# Fitting a nanobody to a DUF1450 protein

A phenylalanine on a loop marked this binding site, which also took in a helix, short strands and several charged side chains. The target was a DUF1450 domain-containing protein from Clostridium, and the binder was a nanobody. Every structure and binding outcome here was computed, with no affinity measurements behind it.

Target sequence: MIKRVGVKFCGNCNPHINTAFLLEQLKNSSRDMKFVCWEKNKYDILLLLNSCPVGCATRPEFDGPLVIVTSDSVNYLPVSFEKIVNEILKALRQKF

Starting nanobody: EVQLVESGGGLVQAGGSLRLSCVASGITLGNGLNAWYRQPPGNERDWVATITAGGTIYADSVKGRFTVSRDNAKNTLYLQMNSLEPEDTATYYCWDFDYDIWGQGTLVTVSS

Here is the predicted structure of the unmutated complex.
């Protein structure tokens, strides 16, 4: 079964170029998830993908599971650039 | 109805060029996140190129040979493919992130 991950960026559904690349890396590293624009699609898990360390993507109304990514953290736990894709996927899978 | 329709595929010799088009109706592409993917025969769908308001990014296998662009007056996404190789043979799909919709695909066959 494929889980739907709603994605919100600081630019809502219009990412910065490096965050767009991160999204492609996430898609390429998982076949069990589908990443969709949070605003126009149904989803099971909300992913906030921030391009900055402070988390400028505002949380929408959503009562389900949430993962928050900043430029250097997953759920505010520090993570290296080399490991961030895997840590995001790990955090998402823990919400399944 | 929201729809993406690809065109411009066909048979081309190695070293040749093609330009693919993806016309959107029912939505405005604007400055949104749009991408091209391709599915080689008997294989999984692979990412090719992405366009955002801030620029473009490409898969390593096509960088320097392919160019993604968008013409908002025509509500059309393009993929210019140069220096084509037999490994580029695939069905090419366009995709819109906002609505999570795909076109039906256009077949590109590159002969040696």
């Amino acid at each position: 079964m494929i889980k739907r991950v709603g994605v919100k960026f600081c630019g809502n559904c219009n990412p910065h170029i490096n965050t767009a690349f991160l999204l492609e890396q996430l898609k390429n590293s998982s076949r069990d998830m589908k990443f969709v624009c949070w605003e126009k699609n149904k989803y099971d898990i909300l992913l906030l993908l921030n391009s900055c360390p402070v988390g400028c993507a505002t949380r929408p109304e959503f009562d389900g599971p949430l993962v928050i990514v900043t430029s250097d953290s997953v759920n505010y736990l520090p993570v290296s650039f080399e490991k961030i894709v895997n840590e995001i996927l790990k955090a998402l899978r823990q919400k399944f | 109805e929201v729809q993406l329709v690809e065109s411009g595929g066909g048979l081309v010799q190695a070293g040749g060029s093609l330009r693919l088009s993806c016309v959107a109706s029912g939505i405005t592409l604007g400055n949104g996140l749009n991408a091209w993917y391709r599915q080689p025969p008997g294989n999984e769908r692979d990412w090719v190129a992405t366009i955002t308001a801030g620029g473009t990014i490409y898969a390593d296998s096509v960088k320097g040979r392919f160019t993604v662009s968008r013409d908002n007056a025509k509500n059309t996404l393009y993929l210019q493919m140069n220096s084509l190789e037999p490994e580029d043979t695939a069905t090419y799909y366009c995709w819109d992130f906002d609505y999570d919709i795909w076109g039906q695909g256009t077949l590109v066959t590159v002969s040696s």

Numbering runs sequentially along each chain, not by an antibody scheme. Initially, binder F97 in the CDR3 loop lay against that phenylalanine, target F9, while CDR1 touched target P15. CDR2 and the framework covered the target's helix. A script chose mutations in pairs and applied them to the best design so far, the template.

## CDR3 and the edge of CDR2

The first design, T to E at position 52 with F to P at position 97, was predicted to bind far less tightly than the template. Binder T52 had only grazed target P15, I17 and A20, but F97 had nestled among target F9, C13, L23, V36 and C37. No reliable pose emerged. Proline removes the aromatic ring and constrains the backbone, a plausible cause, though the glutamate may have contributed.

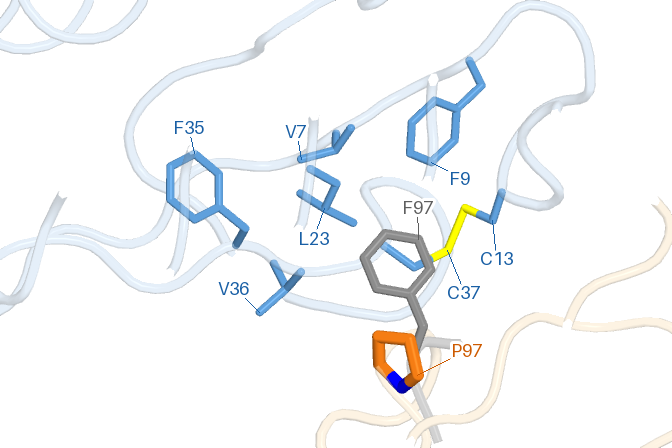
F to P at position 97, laid onto the earlier pose near target F9, C13 and V36, with the old side chain gray, the new one orange and target residues blue. Throughout, dashed lines are the polar contacts of just the one model drawn; the text follows the consensus of the predictions, so the two can differ.

In a word, the prediction for D to T at position 98 with Y to D at position 99 was "worse." Binder D98's backbone hydrogen bond to target N41 gave way to T98 resting on target K40. D99 formed a salt bridge with that lysine, where the tyrosine had packed. Binder L33 gained target A20, while binder D100 lost target V36. The new charge pair apparently did not cover the losses.

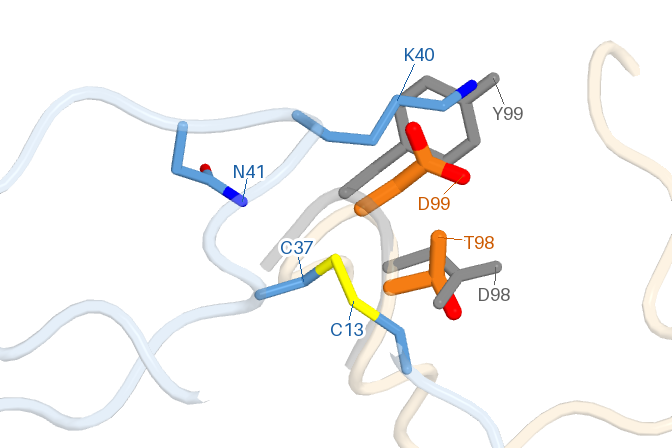
D to T at position 98 and Y to D at position 99, with target K40 and N41.

With T to D at position 50 and Y to L at position 99, predicted binding went down sharply. Binder T50 had brushed target E24, and Y99 had leaned on target K40. The design could not be placed with confidence, but putting an aspartate beside a glutamate may have caused repulsion.

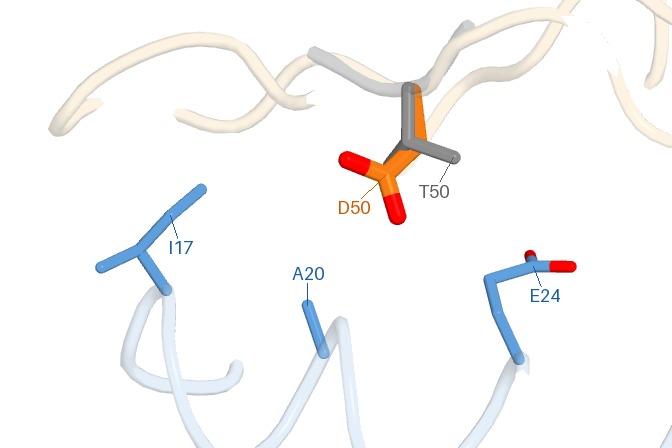
T to D at position 50, laid onto the earlier pose near target I17, A20 and E24.

## Around the target's N14 and P15

N to H at position 31 with G to D at position 32: a probable large impairment. Both original CDR1 residues had made only glancing contact with target N14, so lost contacts did not explain why no dependable pose was found. Glycine may have allowed a loop shape that aspartate resisted.

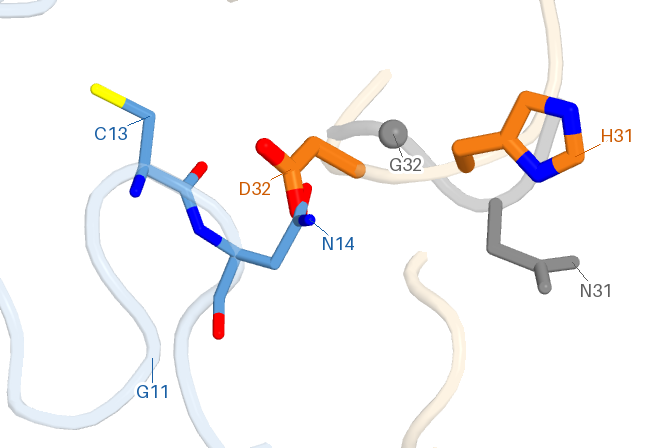
N to H at position 31 and G to D at position 32, laid onto the earlier pose near target G11, C13 and N14.

Applied to the template, T to L at position 52 and G to S at position 55 strongly disfavored modelled binding. Binder T52 had skimmed target P15, I17 and A20, and G55 had just reached target I17. The pose became uncertain, perhaps because this part of CDR2 had little room for larger residues.

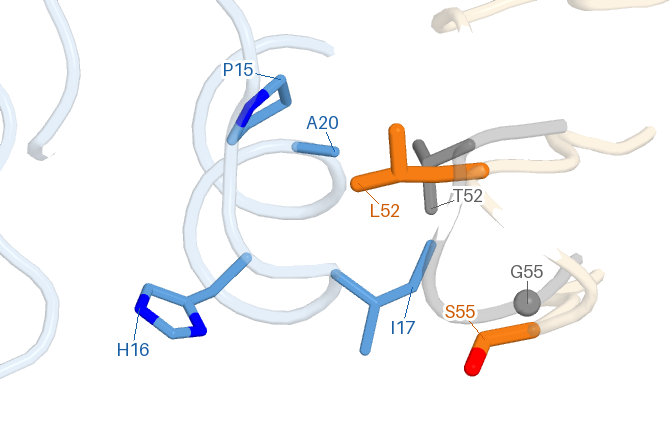
T to L at position 52 and G to S at position 55, with target P15, H16, I17 and A20.

The design with L to S at position 33 and G to V at position 55 was expected to bind much more weakly than the template. It gave no convincing pose. Binder L33 had covered target P15, a nonpolar ring that a small, polar serine would probably shield poorly. Valine may also have strained CDR2 near target I17.

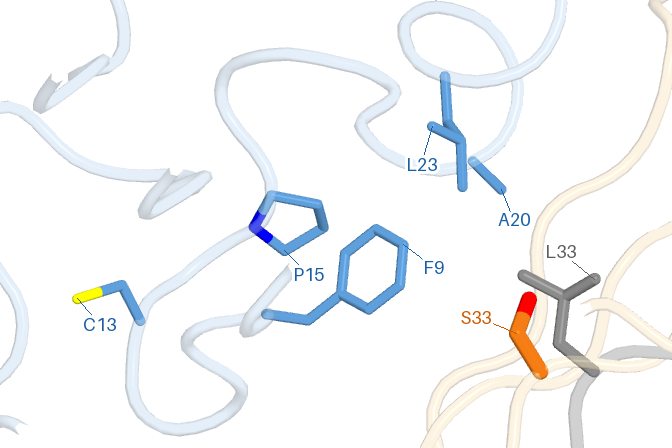
L to S at position 33, with target F9, P15, A20 and L23.

## The strand and the helix

The computed verdict on F to M at position 97 with D to F at position 100 was "much worse." Methionine offered a flexible chain in place of the flat ring beside target F9 and C13. Phenylalanine could not reproduce binder D100's salt bridge to target K34. Either loss might explain the absence of a trustworthy pose.

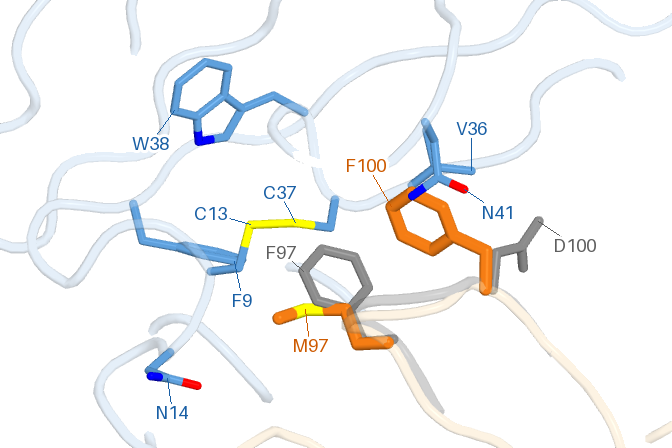
F to M at position 97 and D to F at position 100, laid onto the earlier pose near target F9, C13, V36 and C37.

When T to I at position 52 and I to Y at position 57 were applied, predicted binding went down. Yet binder I52 packed against target P15, H16, I17 and A20. Y57 kept the contacts with target I17, A20 and F21 and added a hydrogen bond to the A20 backbone. Binder W95 also reached target K27, and binder D98 formed a salt bridge with target K40. These contacts did not explain the decline.

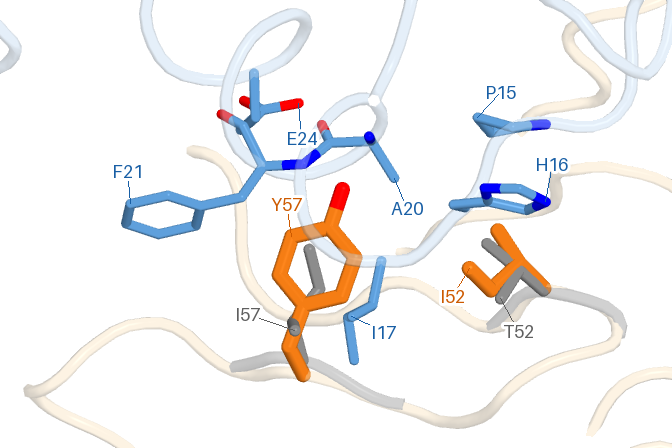
I to Y at position 57 and T to I at position 52, with target P15, I17, A20 and F21.

## CDR1 and CDR2 between loop and helix

N to D at position 31 with L to Y at position 33: a probable improvement. Binder D31 turned a faint touch on target N14 into a backbone hydrogen bond. Where leucine had rested on target P15, Y33 spanned target F9, P15, A20 and L23. Binder T52 also settled against target P15, and binder A53 gained a backbone hydrogen bond to target N14.

The broad ring seemed well suited to this nonpolar patch, although neither mutation was tested alone. Both were carried into the new template.

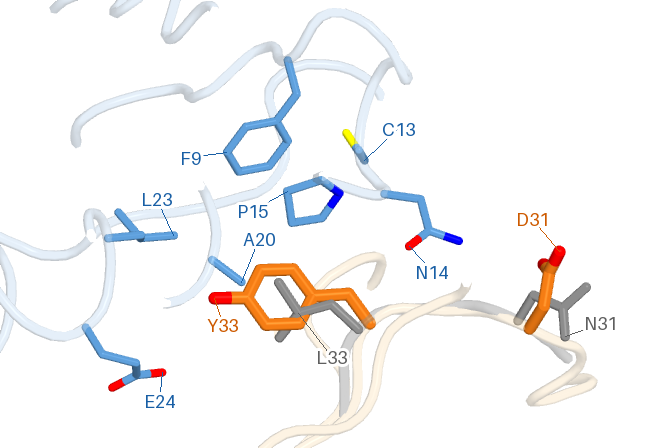
L to Y at position 33 and N to D at position 31, with target F9, N14, P15, A20 and L23.

On that template, G to K at position 55 and I to L at position 57 disfavored predicted binding. Binder K55 lay against target I17, while L57 kept target F21 but traded A20 for I17. Binder A53 lost its backbone hydrogen bond to target N14, suggesting that CDR2 had shifted at some cost.

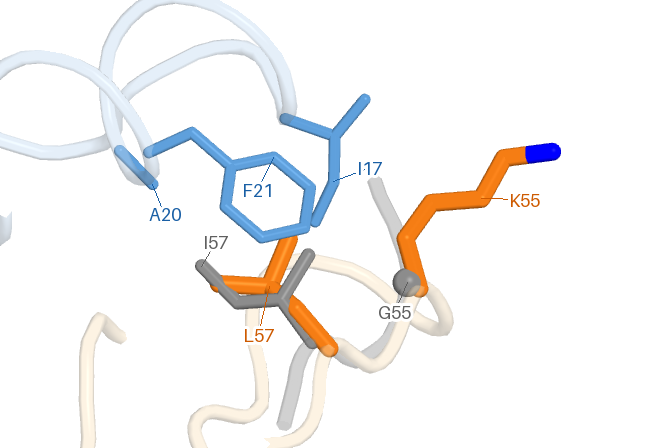
I to L at position 57 and G to K at position 55, with target I17, A20 and F21.

The design with Y to E at position 33 and Y to L at position 99 was predicted to hold the target far less tightly than the template. No clear pose remained. It gave up one ring against target F9, P15, A20 and L23 and another against target K40. Burying glutamate's charge in the first patch would probably be costly.

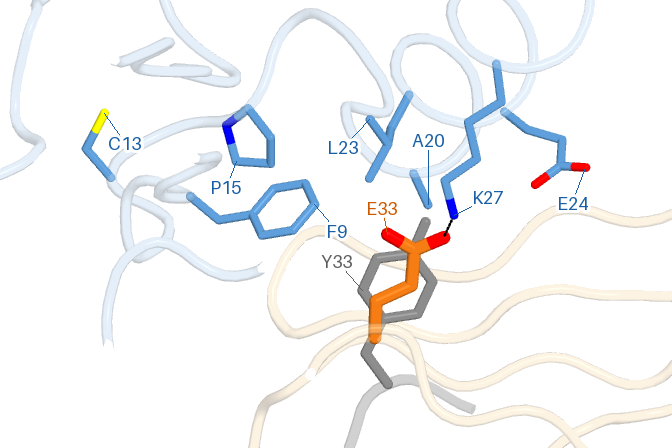
Y to E at position 33, with target F9, P15, A20 and L23.

## Around the target's C13 and K40

For A to I at position 53 with D to Y at position 98, computed affinity rose relative to the template. Binder I53 kept the backbone hydrogen bond to target N14 and added packing against it. Y98 gave up aspartate's backbone bond to target N41, but lay across target C13, C37, E39 and K40 and hydrogen-bonded to E39. Framework Y37 also gained packing on target E24.

Tyrosine's ring and hydroxyl plausibly suited this partly polar surface, though I53 may share the credit. Both mutations joined the template.

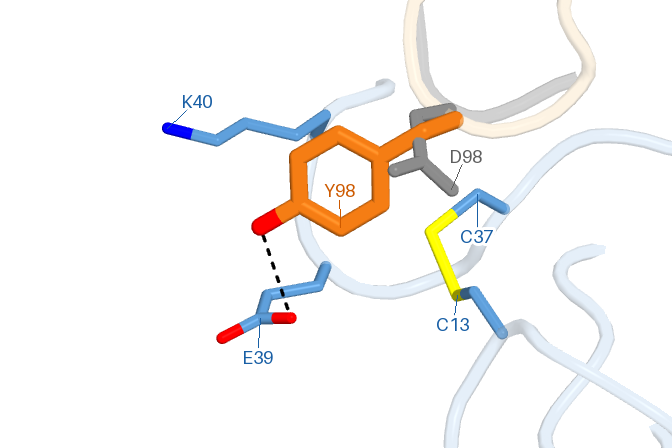
D to Y at position 98, with target C13, C37, E39 and K40.

"Far worse" summed up the prediction for Y to K at position 98 with Y to R at position 99. Binder Y98's ring over target C13 and C37 was gone, as was Y99, which by then only grazed target K40 and N41. The pose was unresolved, but two positive charges near target K40 may have compounded the lost packing.

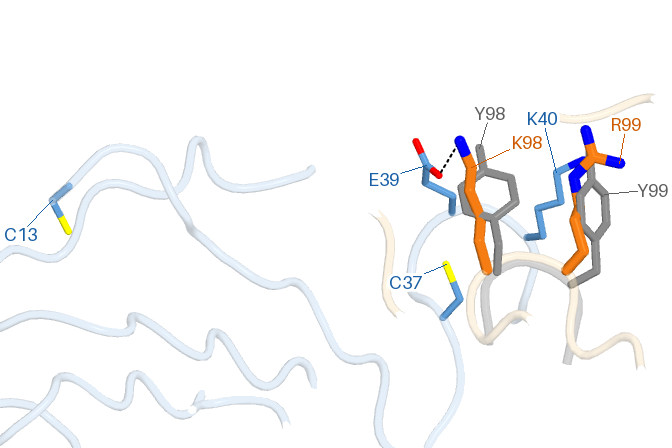
Y to K at position 98 and Y to R at position 99, with target C13, C37, E39 and K40.

## The surface from F9 to the helix

With Y to T at position 33 and T to W at position 50, modelled binding dropped steeply and no credible pose appeared. Threonine was probably too short to cover target F9, P15, A20 and L23. Tryptophan may have crowded the spot where binder T50 had lightly met target A20 and E24.

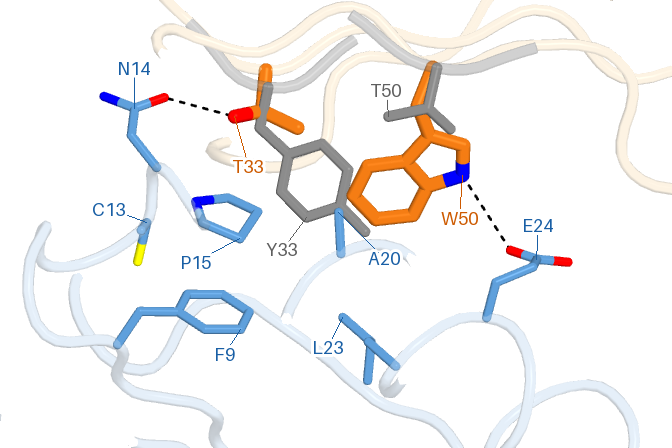
Y to T at position 33 and T to W at position 50, with target F9, P15, A20 and E24.

D to Y at position 31 with G to F at position 55: a severe predicted impairment. Binder D31 had made a backbone hydrogen bond to target N14, and G55 had sat at the edge of target I17. Bulky rings may have distorted either loop, but there was no reliable pose to check.

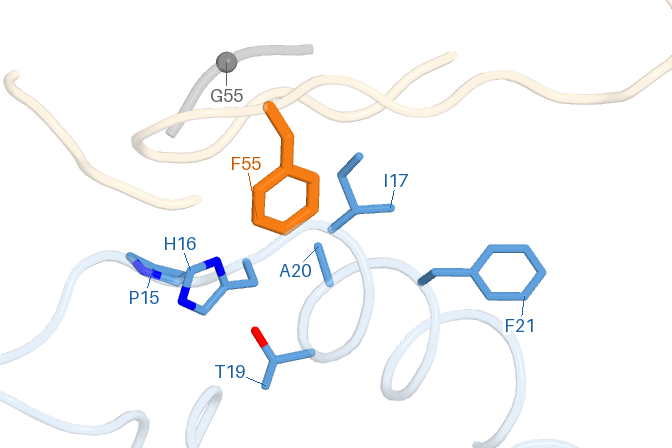
G to F at position 55, with target H16, I17, A20 and F21.

Applied together, Y to L at position 33 and F to Y at position 97 heavily disfavored computed binding and left the placement uncertain. Both original rings had touched target F9. Leucine at 33 had supported a pose in the starting nanobody, so suspicion also fell on Y97, whose hydroxyl may have fitted poorly among target F9, C13, V36 and C37.

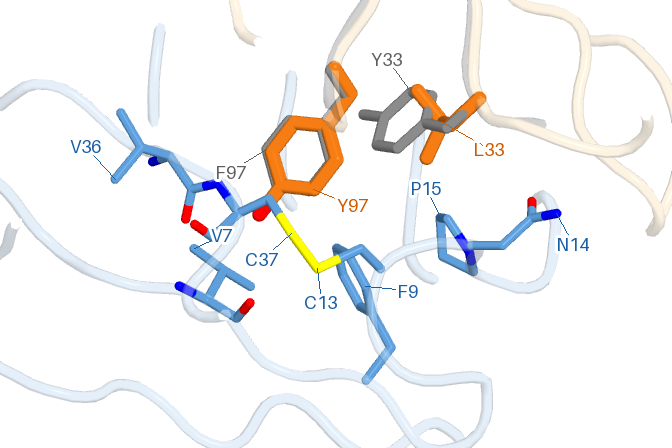
F to Y at position 97 and Y to L at position 33, laid onto the earlier pose near target F9, C13, P15 and V36.

## The whole interface

The best design carried N to D at position 31, L to Y at position 33, A to I at position 53 and D to Y at position 98. It was predicted to bind far better than the start, with a confidently modelled interface.

Final nanobody: EVQLVESGGGLVQAGGSLRLSCVASGITLGDGYNAWYRQPPGNERDWVATITIGGTIYADSVKGRFTVSRDNAKNTLYLQMNSLEPEDTATYYCWDFYYDIWGQGTLVTVSS

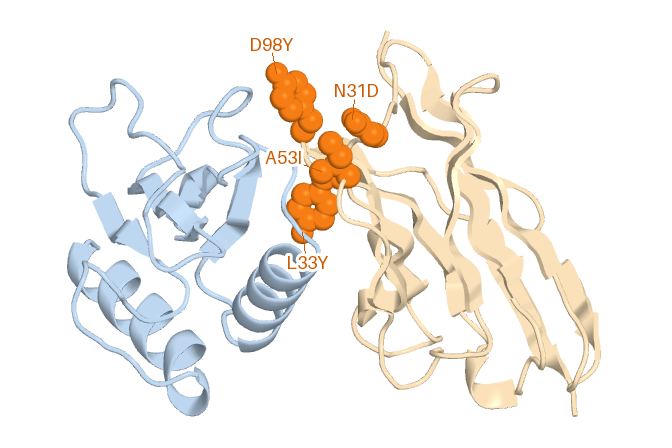
The final complex, with the target pale blue, the binder pale orange and side chains that differ from the start as orange spheres.

The predictions favored an aromatic core on the binder: Y33 over target F9, P15, A20 and L23, F97 against target F9, C13, V36 and C37, and Y98 across target C13, C37, E39 and K40. Binder D31 and I53 held target N14 through backbone hydrogen bonds, and a compact T52 bonded to the backbone of target P15. Nonpolar binder I57 and W47 covered the helix. Polar contacts completed the interface, with binder Y37 hydrogen-bonding to target E24 and K27, and binder E44 and D100 forming salt bridges with target R31 and K34, respectively.

The predictions disfavored designs that replaced binder F97, G32, G55, I57 or Y99, put a small polar or charged residue at 33, added bulk or charge at 50 or 52, or made 98 and 99 positive. Because mutations came in pairs, each warning remains an inference. Extra contacts alone were not enough, and the favored designs added packing while keeping F97 and those loop glycines in place.